Scientist: The starting design is a 70-residue minibinder against a bacterial coenzyme Q-binding protein COQ10 START domain-containing protein.

Target: MDGVDTATKARLARGEVLVAVERVAGSKAPRLVVQAMIDVPPDKVWDCIDKSARYETFMPRVKRSEELSRDGDAVRTRLTVAMPFPMKDLSATTRAHHTVTPGERWVRRWRLESGDYKRNEGAWTFTPFDGDPGRTYAHYQIIVEPRIPVPRFVRAGVQERAMPSMIEALRTEARRR

Starting design: ELFEVEDVDEFEKFLNEDLSEEDEEEDEEAFKLFSKYFPKETKGQSAGNLDKEVLKLYIEFYSIILNIQI

A model of the two together, with the target as the first chain:
Amino acid sequence: MDGVDTATKARLARGEVLVAVERVAGSKAPRLVVQAMIDVPPDKVWDCIDKSARYETFMPRVKRSEELSRDGDAVRTRLTVAMPFPMKDLSATTRAHHTVTPGERWVRRWRLESGDYKRNEGAWTFTPFDGDPGRTYAHYQIIVEPRIPVPRFVRAGVQERAMPSMIEALRTEARRR
Amino acid sequence: ELFEVEDVDEFEKFLNEDLSEEDEEEDEEAFKLFSKYFPKETKGQSAGNLDKEVLKLYIEFYSIILNIQI
């Protein structure tokens, strides 16, 4: 958690989920950046994110998750989100690279390979929270651009408001593992 | 659910902003798509003139589409 000032650490330590929206040059889709503390050791949080086939059991709105391949640190995953009838479900296949320095840093970085999106890329990064091996500093970033038109007023706001629920789902699952 | 119904008021402020022509076109295209799925609910409305109940449904529709991929 290098570069996190003392005031921000205090907010994270209280369990606040911090969400920032960054404009991306040449893109209507923003980057969302999320920071949170998870009261579970990083290796248990990492187990949740590493095993992408299990996302359907805990991540909000994920109808199905399939791990298509795992070749060393390269992981391909297909995620499906359920849409209300009569709209078809949406899916994305992503290619992720996992970089783990035991005890220090756990990274999953992905990009879109194919699917119903123009863009789907981001990263999870986990480190010990403030040097405490029993707690996790989580940093998440994402850019999502679907193939369908999106009203400007919902682009960042809808995603921003979804972030606390995603973090809480991860917290709950990590505590169980 | 991703967020509370009363949260829709934060989104209403963006409906009154001056938009670029490109943004207005995409807002209209998005509403056109939305009204195909919810024709009764959107009758007599437009991308820039939505009642609160339709606005809530519109936001929920797009919250599913923009669900975070990991």

How does it sit?

Colleague: All structures and binding effects here are model predictions, not experimental findings. The binder's three helices gather around the target's P149 to R161 stretch. Helix 1 meets target F153 and R161, helix 2 runs along target P149 to R152, and helix 3 crosses target V154 and V158 toward M83. The binder's tail reaches target L79 on a strand.

Scientist: What does A30E do in binder helix 2?

Colleague: Predicted affinity decreases. Binder A30 nestles against target P149, V150 and P151, whereas the glutamate variant has no reliable placement. That close, nonpolar spot probably has little room for a longer, charged side chain.

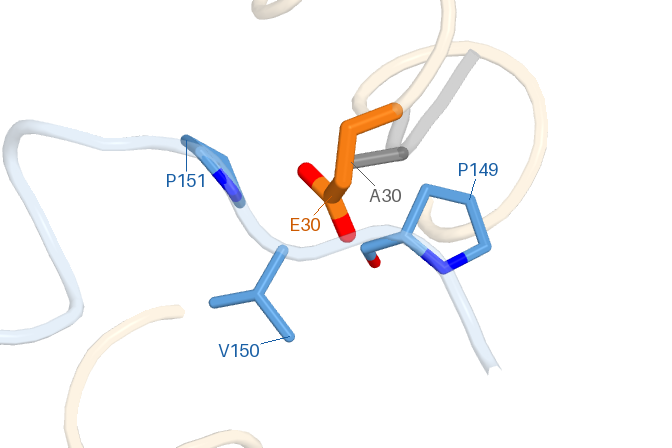
A30E by target P149, V150 and P151, with the old side chain gray, the new one orange and target residues blue. These views use one predicted model apiece and draw its polar contacts as dashes; the text goes by what most predictions agree on, which may be fewer bonds.

Scientist: And F11M+Q69W, in helix 1 and the tail?

Colleague: Predicted affinity is about the same, so the starting design remains the running best. Binder M11 keeps target G157, V158 and R161 but loses the phenylalanine's contact with F153. Binder Q69 only grazes the target, while W69 lies against target A162, M163 and M166 and hydrogen bonds with P60 and Y140. A loss and a gain may cancel.

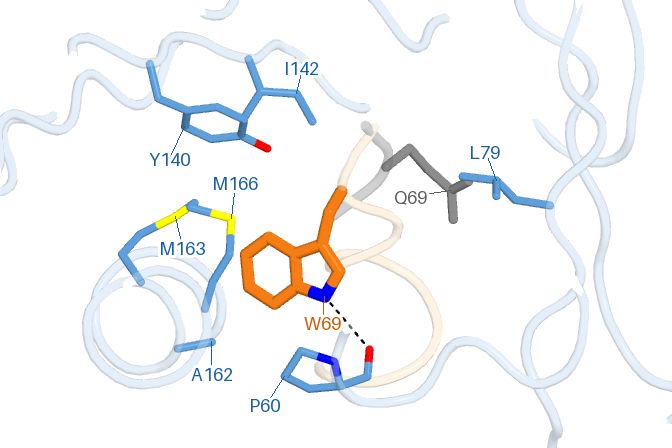
Q69W among target P60, Y140, A162, M163 and M166.

Scientist: What about L33Y in helix 2?

Colleague: Predicted affinity is essentially unchanged, and the mutation is not kept. Tyrosine retains the leucine's contact with target I148 and adds M87, but binder D23 loses its salt bridge to target R155. The extra reach brings no evident net benefit.

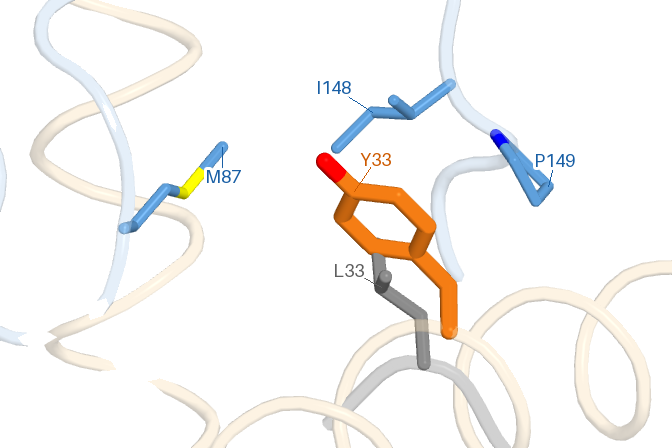
L33Y beside target M87, I148 and P149.

Scientist: How does I64M+Q69F fare, in helix 3 and the tail?

Colleague: Predicted affinity increases, making this the running best. Binder M64 touches target M83 and P84, just as isoleucine does. F69 replaces a barely engaged glutamine with a ring against target P60, A162, M163 and M166. That nonpolar patch plausibly welcomes an aromatic group, although the two mutations' shares cannot be separated.

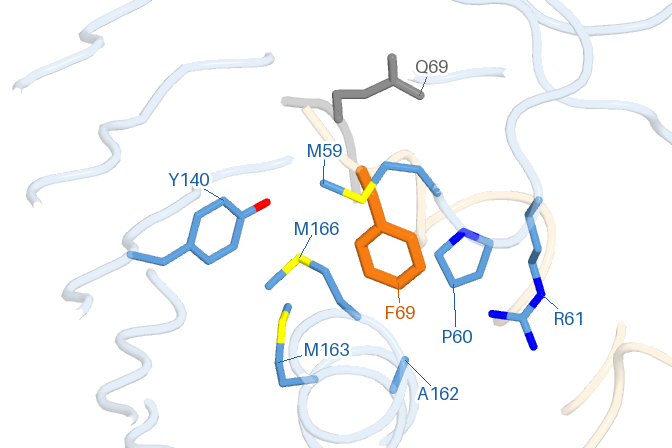
Q69F among target M59, P60, A162, M163 and M166.

Scientist: What happens with I70F, at the binder's C-terminus?

Colleague: The variant is more likely to bind, by the model, and becomes the running best. Binder I70 contacts target L79 and W110. Phenylalanine keeps both and adds T77, A92, T94 and N120, while its backbone hydrogen bond shifts from target W124 to Y55. The broad ring seems to fill this space against the strands more completely.

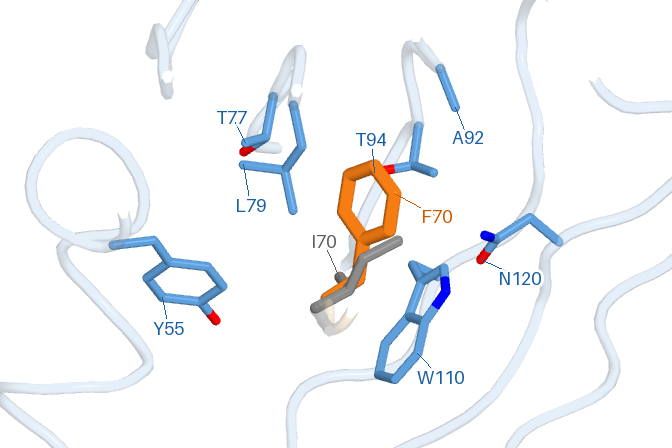
I70F with target Y55, T77, L79, A92, T94, W110 and N120.

Scientist: And Y62R in helix 3?

Colleague: Predicted affinity decreases sharply. Binder Y62 covers target I148 through P151 and V154, and hydrogen bonds to the P149 backbone. With arginine, the model cannot place the binder confidently. Burying a charge among these nonpolar residues is probably costly.

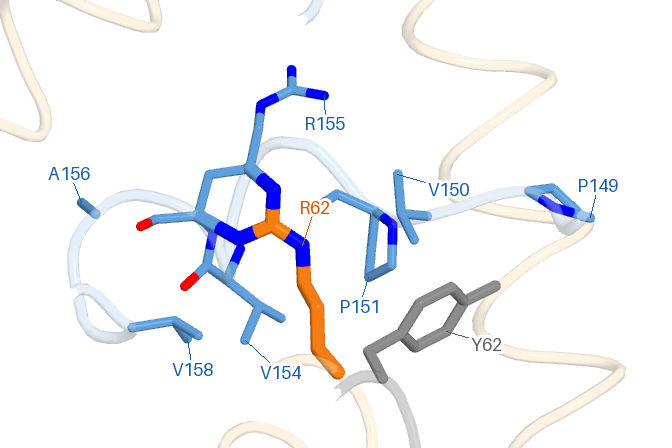
Y62R near target P149, V150, P151 and V154.

Scientist: What comes of S20D+D27R+Y62M?

Colleague: Predicted affinity is higher, and all three mutations join the running best. Binder position 20, in a loop, has no steady target contact as either residue. R27 in helix 2 still touches target P151 but lacks the aspartate's hydrogen bond to the R152 backbone. M62 keeps target V150, P151 and V154 while giving up I148 and P149. These contacts don't explain the gain or single out a mutation. They do suggest that position 62 can do without a ring or hydroxyl if it stays nonpolar.

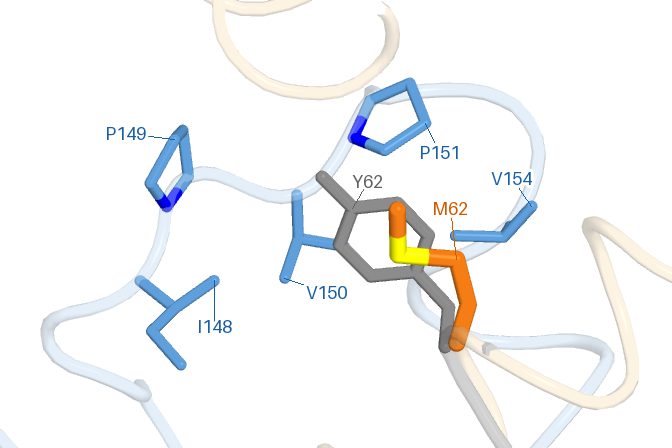
Y62M beside target I148, P149, V150, P151 and V154.

Scientist: What does L66F do at the end of helix 3?

Colleague: Predicted affinity is much lower. Binder L66 sits among target P146, V150, V158 and Q159. Phenylalanine trades V158 for V144 and V154, and binder D7 loses its salt bridge to target R161. The bulkier ring may push the binder out of its fit.

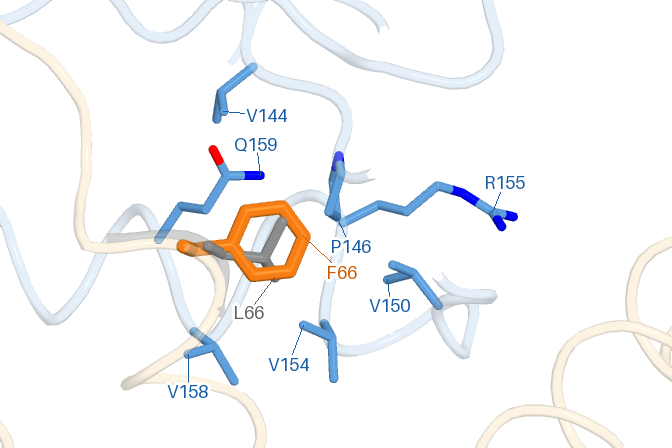
L66F among target V144, P146, V150, V154, V158 and Q159.

Scientist: And L55F, earlier in that helix?

Colleague: By the model, this variant is far less likely to bind. Binder L55 rests on target F153, but phenylalanine makes no steady target contact, and binder F11 also loses target F153 and V154. A larger residue here probably disturbs the cluster around the target's ring.

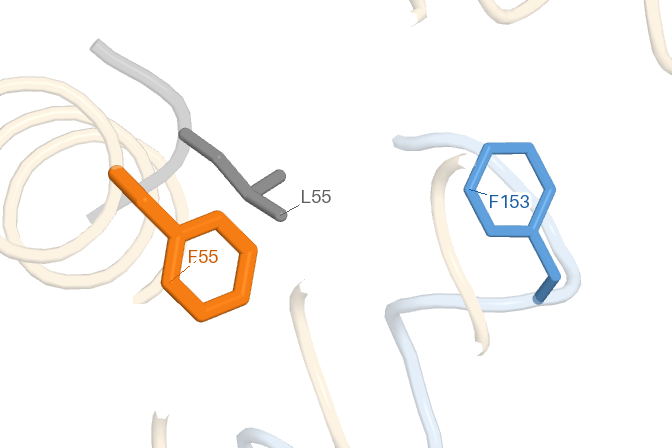
L55F near target F153.

Scientist: What about L15E+E22L, in helices 1 and 2?

Colleague: Predicted affinity decreases. Binder E15 still touches target F153, but puts a charge where leucine offers a nonpolar surface. L22 gives up the glutamate's salt bridge to target K28 and finds no steady replacement contact. Either mutation could be responsible.

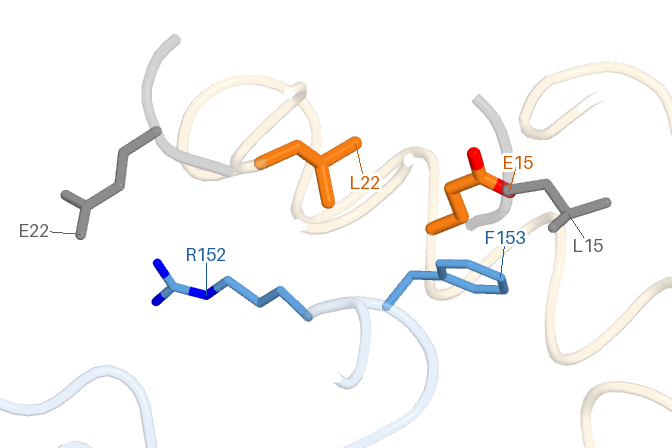
L15E and E22L near target R152 and F153, with the old binder laid onto the new pose.

Scientist: How does I59Y fare in helix 3?

Colleague: There is a large decrease in predicted affinity. Binder I59 only brushes target F153, V154 and V158. Tyrosine engages V158, but binder F3 loses target V158 and R161, and binder F11 loses target F153. The ring may gain its contact by displacing its neighbours.

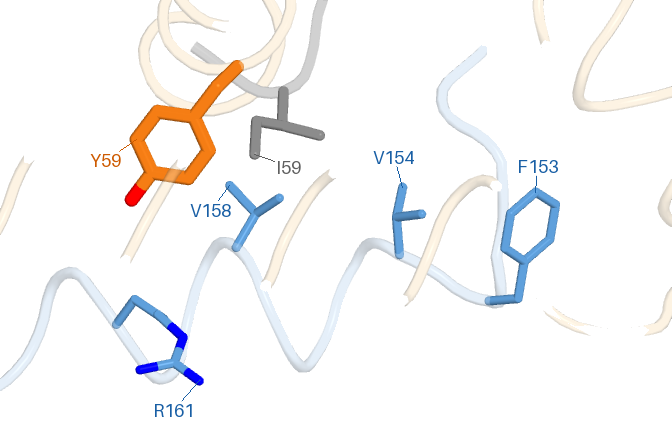
I59Y beside target F153, V154, V158 and R161.

Scientist: What does L15M do in helix 1?

Colleague: Predicted affinity increases, and M15 is carried into the running best. Both side chains lie against target F153, and salt bridges from binder E17 and E26 disappear, so the contacts don't explain the gain. Flexible methionine may fit the ring more closely while remaining nonpolar, unlike glutamate.

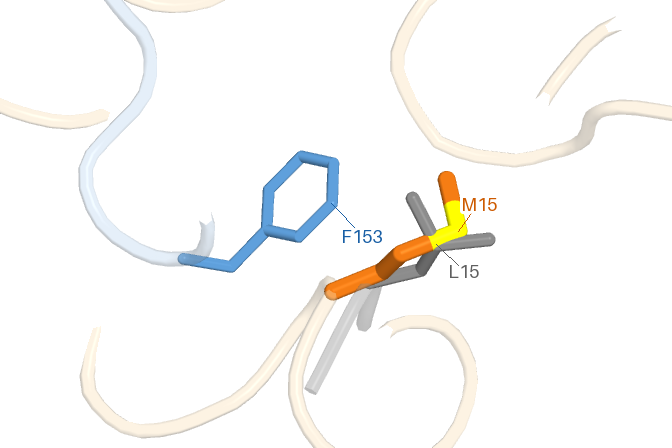
L15M next to target F153.

Scientist: And I68V in the tail?

Colleague: Predicted affinity is lower. Binder I68 reaches target L79, V81 and Y117. Valine, one carbon smaller, keeps V81 and Y117 but misses L79, which probably leaves this space less well filled.

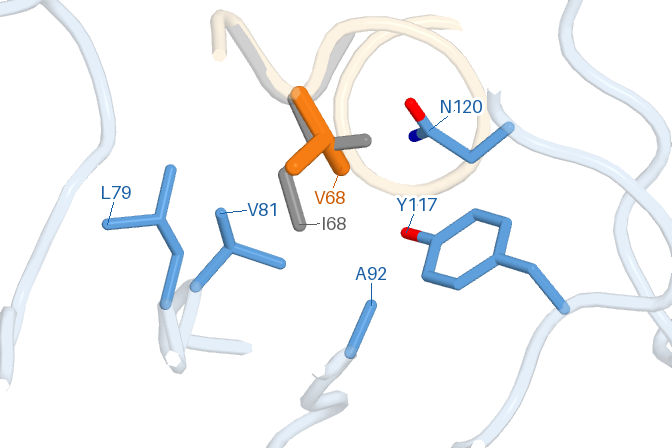
I68V among target L79, V81, A92, Y117 and N120.

Scientist: What about F69M next door?

Colleague: The model makes this variant much less likely to bind. Binder F69 lies against target M59, P60, M163 and M166. Methionine moves to target L79, Y117 and N120, and binder F70 picks up target Y55 and M59, so the tail rearranges. Both tryptophan and phenylalanine reach M163 and M166, suggesting that a ring holds position 69 there.

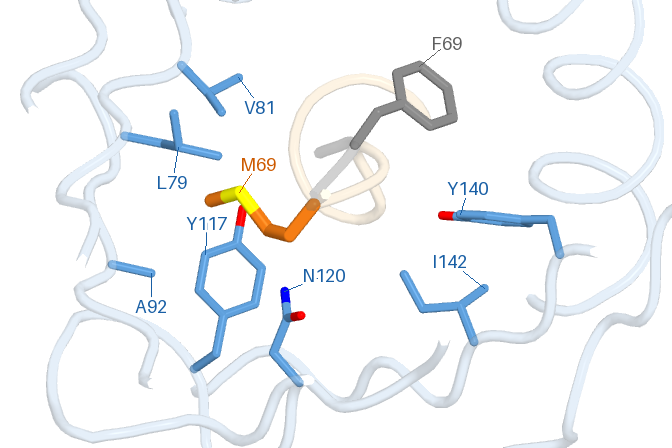
F69M with target L79, V81, Y117, N120 and Y140.

Scientist: What happens with Y58H in helix 3?

Colleague: Predicted affinity decreases steeply. Binder Y58 spans target P151 and F153, whereas histidine hardly reaches F153. Binder E26 and A30 also lose target P149. The smaller, more polar ring probably covers too little of this surface to keep helix 2 seated.

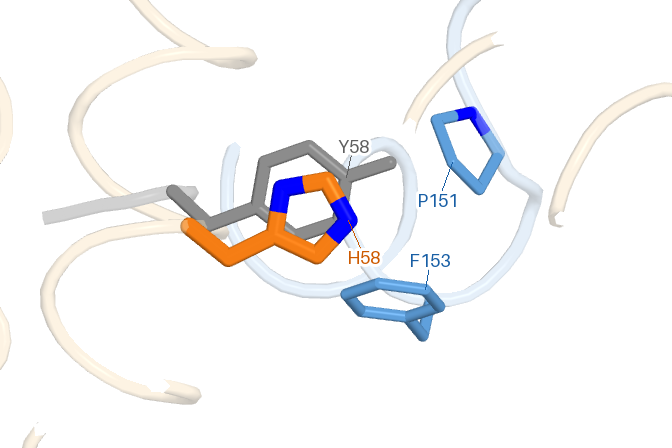
Y58H beside target P151 and F153.

Scientist: And D18L+E26D+E29R, in helix 2 and the loop before it?

Colleague: Predicted affinity is far lower. In the running best, the backbone of binder D18 hydrogen bonds to target R152. Binder E26 touches target P149 and V150 and pairs with R155, despite sitting near the like-charged E145, while binder E29 rests on target P149. The variant has no dependable pose. Shortening one acid and removing two others may suit this arginine-bearing stretch poorly, but no single mutation can be blamed.

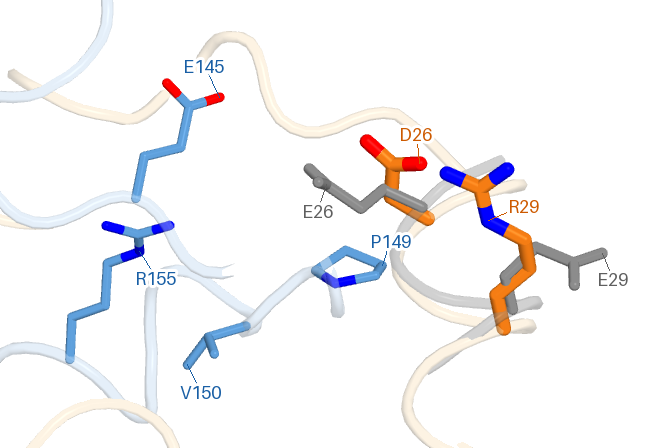
E26D and E29R near target E145, P149, V150 and R155.

Scientist: What does F3W do near the binder's N-terminus?

Colleague: Predicted affinity decreases greatly. Tryptophan touches target V158 and R161 just as phenylalanine does, so its own contacts don't explain the result. Binder F11 loses target F153 and helix 2 contacts shift, hinting that the larger ring unsettles the wider fit.

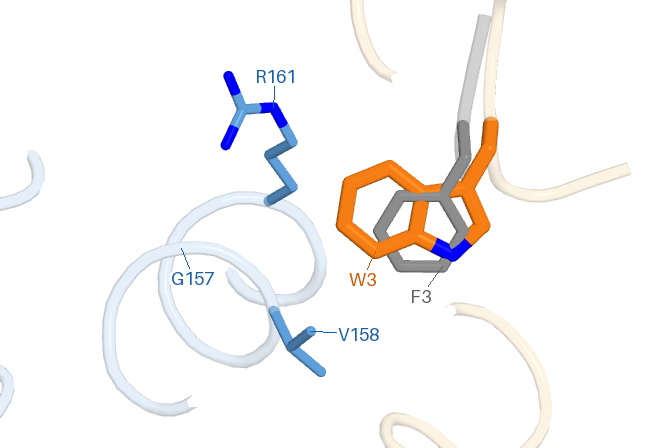
F3W beside target G157, V158 and R161.

Scientist: Which design is best overall?

Colleague: The one carrying L15M+S20D+D27R+Y62M+I64M+Q69F+I70F. Its predicted affinity is much higher than the starting design's, and its interface is modelled with confidence.

Final design: ELFEVEDVDEFEKFMNEDLDEEDEEEREEAFKLFSKYFPKETKGQSAGNLDKEVLKLYIEFMSMILNIFF

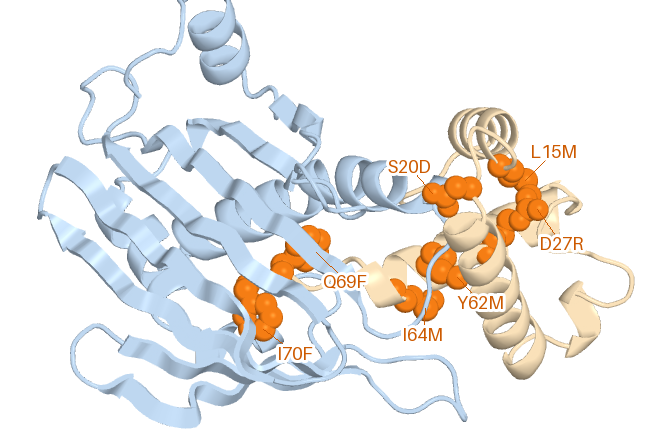
The whole final complex, with the target pale blue, the binder pale orange and side chains that differ from the start as orange spheres.

Scientist: So what does this target want from a binder?

Colleague: The predictions favor a well-filled hydrophobic tail: isoleucine at binder 68 to reach target L79, phenylalanine at 69 against target M163 and M166, and phenylalanine at 70 against target L79 and W110. Shortening 68 or removing the ring at 69 lowers predicted affinity.

Around target P149 to V158, they favor closely fitted, largely nonpolar side chains: binder F11, M15, L55 and Y58 at target F153, a small A30 against the prolines, and M62 and L66 against the valines. At the edges, the favored design keeps acids facing basic residues, with binder D7 and E10 at target R161, and binder E22, D23 and E26 at target K28, R152 and R155, though their individual worth is unresolved.

The predictions argue against charge at binder 30 and 62, and possibly 15, against histidine at 58, and against bulkier aromatics at 3, 55, 59 and 66. A larger side chain appears to help where there is room to fill, as at 70, and to hurt where it disturbs neighbouring contacts.